# Designing a minibinder against an activator of Hsp90 ATPase

The target was an activator of Hsp90 ATPase from Hyphomicrobiales: MNQLASVSKYAALRGGDTLVFNRDLPAEVDTVWSWLTEAKLRRQWLADGNMELAKGAGFELVWRNEQLSEPADQIGEPSDSEHSMQSAITEIDPGHLISFTWANTDGVTFTLEDKVGGTELKVVHKKLPDHNTLLSIAAGWHAHLDILVSRLRGETPVPFWDAWRQLKSDYEQRIAA

The starting binder had 76 residues: MTPEDERRLEELLERLERAEASGAPRAEVSRAFREFQRAFEEVDARYDVSEFFERALERSAKSDYLSYYLTFVRGR

Folding the sequences together gives this model.
């Protein structure tokens, strides 16, 4: 159903190495902000890990992707297949913007803007180092953001790995090497 | 890395690849991936893994767990 000009769920590619996602979220800015910054909420769609909300603060992101379609009260148990990454906040404007490091890239920025009926979330991931990484990260953000939308709607998210595999294939067709 | 480490990582990677290619249950694939990840991170902490990493990355297109780990989580 791509008949009309509408905001695409798919990443836009800027400068050959930078991914931009825009998503309209059915929640107020303060709620979306908490889903980006509070570990108990963020682990339901992206990654666990407590953040001290200050520029320069280090934190650990812990992904448990197999749990992302579970009911909220069952998410957070340690897993044999979890992954982790060390990160640090590089910029923060509470309720509006948070930037953080992402190894081997120029980092990620979440930006929030009020809209009628909700909030626009923009995700910018800068300087991805090669084509395979770009495809994997585009599919990853897309799958994670779809789960965030499902959580905000009170819907059961799709299983992460199935979605990610399909989206990698989709992005292979959309982003030429 | 040592030749023994390289053989160990290769065997674990092949096991993961076979589990995914054969459509094994998610729990089995997850365990195979975890075994590879633990061994890889042990070697990574002690040795330069760059050559092995590039080969693993080239092979990763058919492995969800490996691709995600090498590109989204660890990176180069």

The target's site combined aromatic and aliphatic residues, including W63, W102, I137, W161 and W164, with a polar stretch from D80 to S84 and charged residues such as E66 and K168. Structures and outcomes alike were computed, not measured, each effect coming from a prediction model's score for the interface. The starting binder, our first working design, could not be placed reliably on the target.

1. The first design changed two aromatic residues in the binder's fourth helix, Y69F and F72L, neither with known contacts. It was inferior by the score. Its placement remained uncertain, so no contact could explain the result.

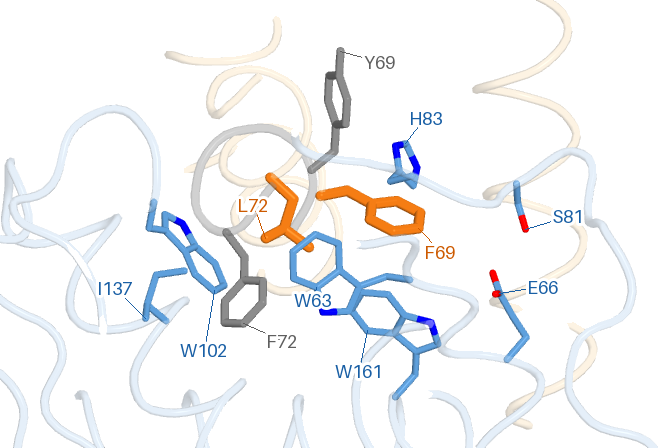
Y69F and F72L near target W63, H83, W102 and I137, with old side chains gray, new ones orange and target residues blue. The close-ups each come from a single predicted structure, whose polar contacts are dashed; some don't hold up in repeat predictions, and the text doesn't count them.

2. Next came R34Q in the second helix and R74Y in the fourth, replacing arginines whose partners were likewise unknown. Predicted affinity was lower. Again no dependable pose emerged to suggest why.

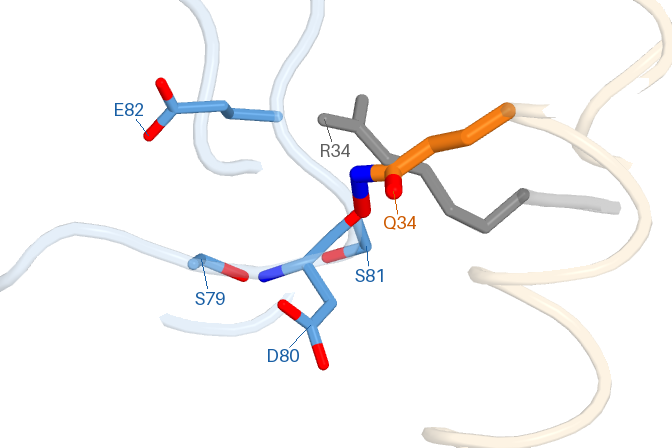
R34Q beside target S79, D80, S81 and E82.

3. S30A and S67E replaced serines in the same two helices, also without known contacts. The modelled interface improved, and this became the working design. The binder now had a definite pose, with A30 against target D80 and S81, and E67 lying on target W164 and forming a salt bridge with K168. A snug methyl group, a complementary charge or both may have settled it.

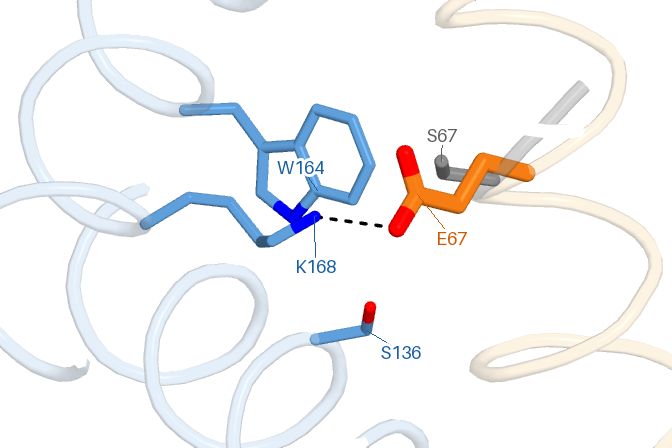
S67E with target S136, W164 and K168.

4. V73P and G75R changed a valine resting on target W63 and H83, and a loop glycine whose backbone hydrogen-bonded to target N104. The pair was predicted to be harmful. The pose became uncertain, perhaps because proline distorted the helix or arginine restricted the loop.

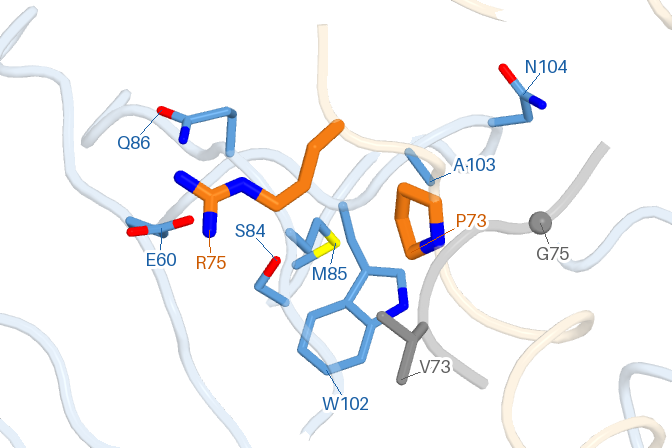
V73P and G75R, laid onto the earlier pose, near target M85, W102 and N104.

5. Q37R changed a second-helix residue that grazed target E82, H83 and S84, while S63N changed a loop residue with no stable partner. The predicted gain was large, and both were carried forward. R37 hydrogen-bonded to the backbone of target E82 and leaned on H83; binder N63 stayed free. Binder R26 and R34 gained salt bridges to target E66 and D80, and binder F33 met target S81, although the fourth helix lost some packing. The longer arginine plausibly secured the second helix along this acidic stretch, but it was not tested alone.

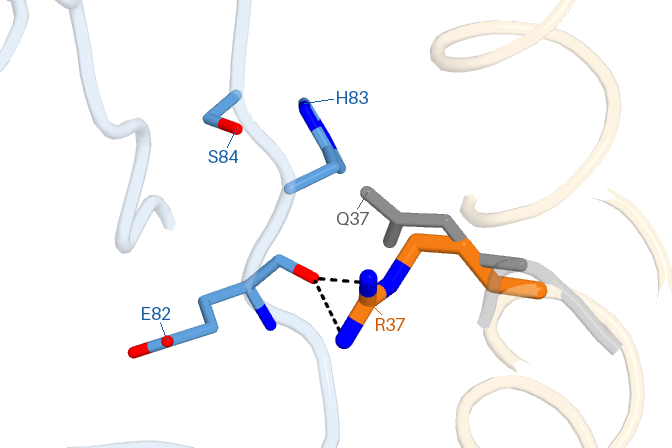
Q37R beside target E82, H83 and S84.

6. R31S and E67R replaced an arginine lying against target D80 and the glutamate paired with target K168. The modelled interface deteriorated sharply. No reliable pose survived, possibly because binder R67 repelled the lysine while the short serine gave up packing.

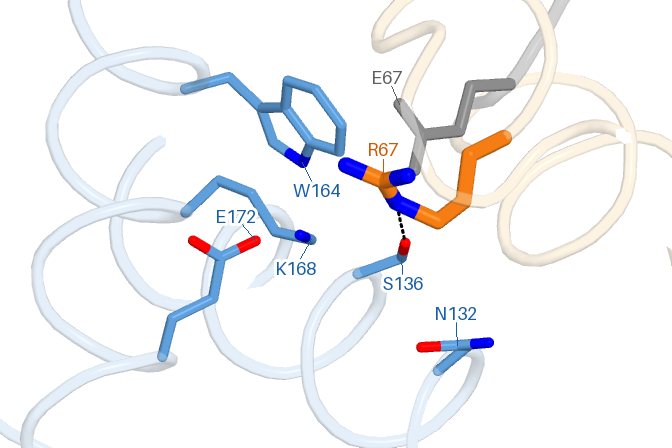
E67R among target S136, W164, K168 and E172.

7. A30S restored the serine facing target D80 and S81, and E67M changed the glutamate at target W164 and K168. This design was far inferior by the score. M67 still touched the tryptophan but could form no salt bridge. S30 hydrogen-bonded to the backbone of target S81, yet binder R26, F33 and R37 each lost a contact. New fourth-helix contacts apparently could not offset the missing charge and a looser second helix.

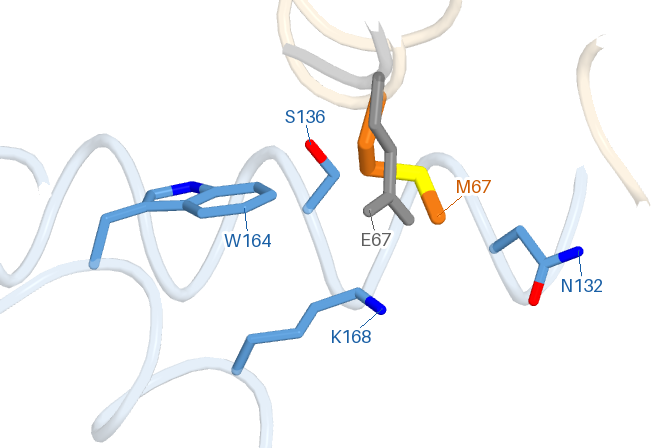
E67M with target S136, W164 and K168.

8. Y68L and Y69R replaced adjacent tyrosines. Y68 had hydrogen-bonded to target W63 and H144 amid H83, F160, W161 and W164, while Y69 rested on target H83. Predicted affinity was much lower. The binder could no longer be placed with confidence, and leucine, lacking both ring and hydroxyl, probably suited that aromatic cluster poorly, though the arginine may also have mattered.

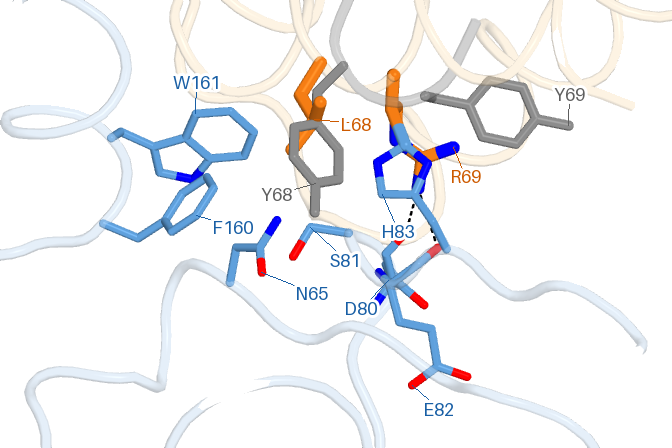
Y68L and Y69R near target N65, H83, F160 and W161.

9. F72V changed a ring nestled among target W63, W102, I137, G140 and W141, and R74M a residue brushing target A103. The result was a predicted loss. V72 reached only target S136 and I137, M74 skimmed target N104, and binder Y68 lost hold of target W63. Valine was probably too small for this hydrophobic pocket.

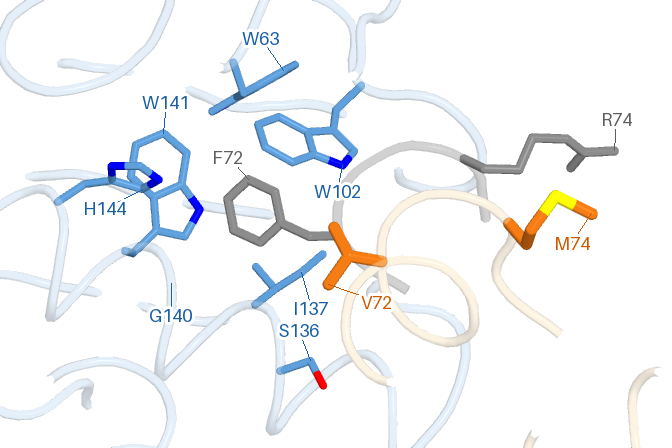
F72V and R74M with target W63, W102, I137 and W141.

10. E67M returned, again replacing the partner of target W164 and K168, now with E20D at a first-helix position lacking steady contacts. Predicted affinity was lower. D20 found no partner, and M67 kept the packing without the salt bridge, pointing to the lost charge. The steeper fall in design 7 suggested that A30S had carried its own cost.

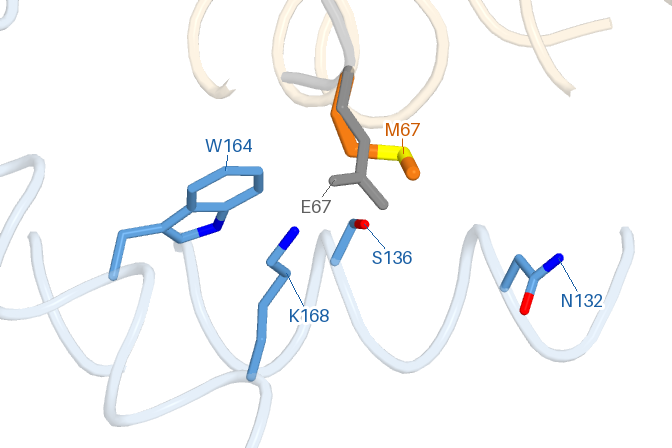
E67M beside target N132, S136, W164 and K168.

11. E67D shortened that same glutamate, and G75S replaced the glycine lightly touching target N104. The pair was predicted to be harmless, scoring about the same, and the working design stayed. D67 kept both packing and salt bridge, while S75 made glancing contacts around target W102 and T133. Charge seemed to matter more than length at binder position 67.

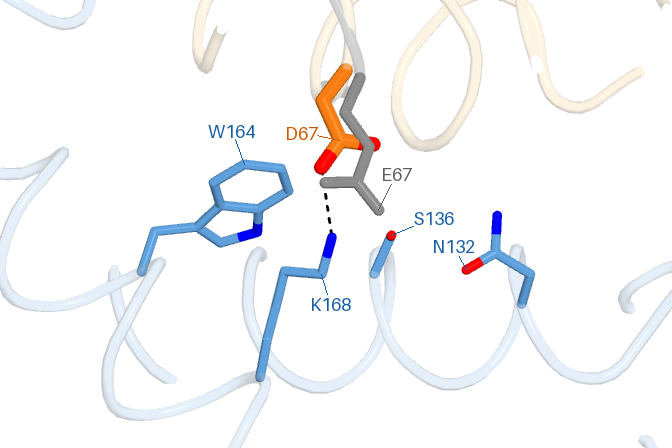
E67D with target S136, W164 and K168.

12. A30G removed the methyl against target D80 and S81, while F72Y added a hydroxyl to the ring by target W102 and W141. A large predicted loss followed. G30 scarcely reached its partners, Y72 traded target W141 for S136, and binder R37 and Y68 parted from target H83 and W63, respectively. Glycine may have loosened the helix, or the hydroxyl may have fitted the pocket poorly.

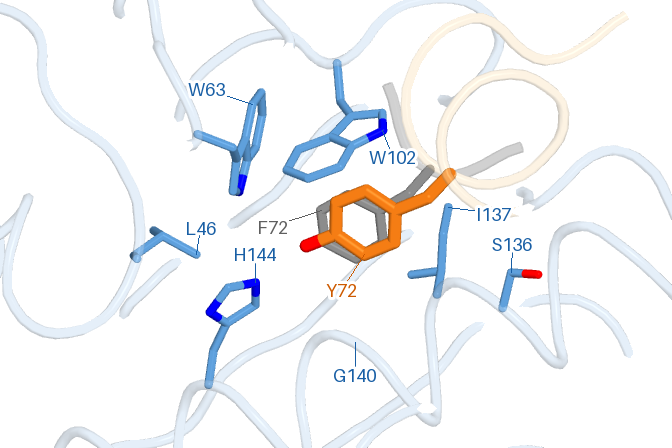
F72Y among target W63, W102, S136, I137 and H144.

13. Y69M replaced the ring on target H83, and T71S trimmed a threonine that touched and hydrogen-bonded to target S136. Together they were predicted to be very harmful. With no trustworthy pose left, lost packing from the ring or the methyl was only a possible explanation.

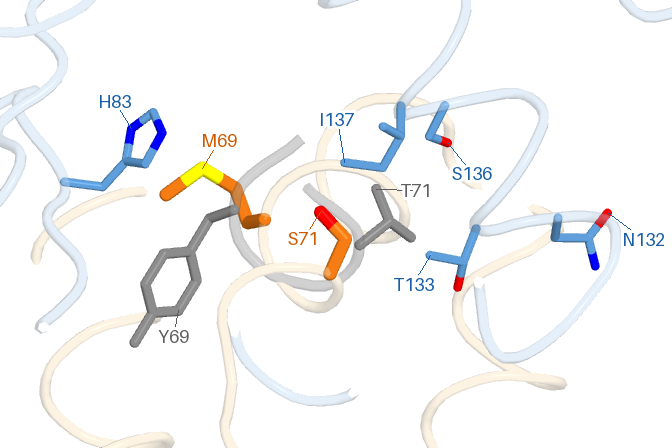
Y69M and T71S near target H83, T133 and S136.

14. F33R changed a ring lying on target S81 and H83, and V73L enlarged a valine against target W63, H83 and M85. The modelled interface deteriorated greatly. Placement again became uncertain, perhaps because the space around target H83 tolerated added charge or bulk poorly.

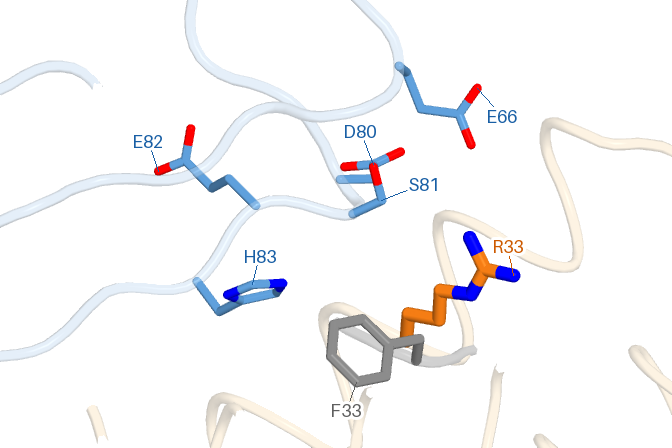
F33R, laid onto the earlier pose, near target E66, S81 and H83.

15. K62G changed a loop lysine with no lasting target contact, and R74Q the arginine grazing target A103. This design was superior by the score and became the working design. G62 stayed free, and Q74 still only grazed its neighbour. Binder Y68, T71 and F72 gained packing on target N65, T133 and H144, respectively, while binder T71 lost its hydrogen bond to target S136 and binder R76 its salt bridge to target D130. The fourth helix may have reseated, but the changed residues' own contacts did not explain the gain.

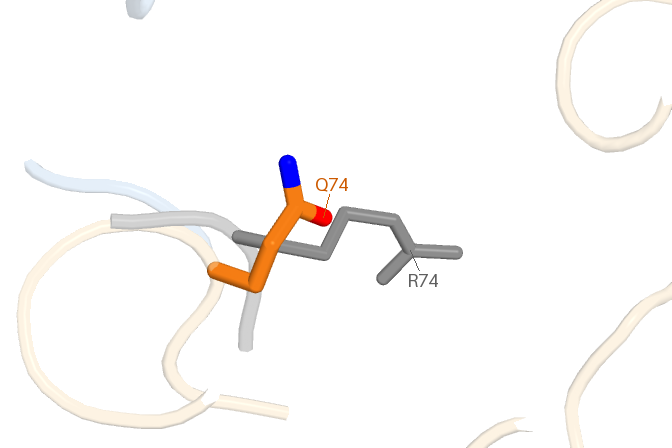
R74Q, with no target residue near enough to be drawn.

Design 15 was the best overall, far superior to the start by the score and confidently placed. It carried S30A, Q37R, K62G, S63N, S67E and R74Q: MTPEDERRLEELLERLERAEASGAPRAEVARAFREFRRAFEEVDARYDVSEFFERALERSAGNDYLEYYLTFVQGR

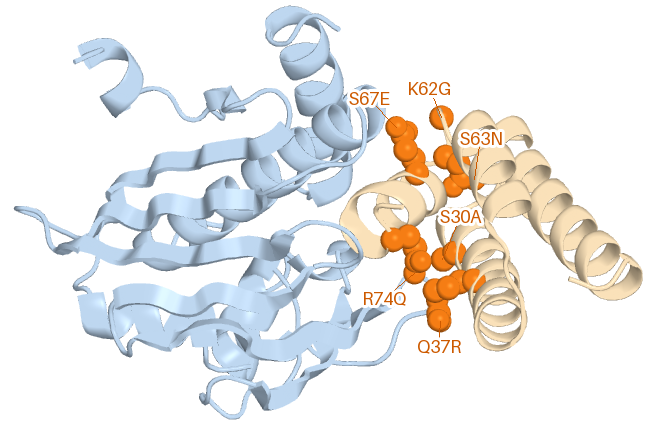
The final complex, with the target pale blue, the binder pale orange and side chains differing from the start as orange spheres.

So what did this target want? Changes always came in pairs, so preferences at single positions remained inferences. On the binder's fourth helix, the predictions favored tyrosine at 68 for aromatic packing and hydrogen bonds, phenylalanine at 72 for the hydrophobic pocket, and either acidic residue at 67 opposite target K168. They also favored keeping binder Y69, T71 and V73. Binder D64 and Y65, never varied, engaged target R165 and E66 in the final model.

On the second helix, the predictions favored alanine at 30, phenylalanine at 33 and arginine at 37, with binder R26, R31 and R34 facing the target's acidic E66 and D80. They argued against a neutral or positive residue at binder position 67, smaller or hydroxyl-bearing replacements at 72, serine or glycine at 30, proline or leucine at 73, and giving up the rings at 33, 68 and 69.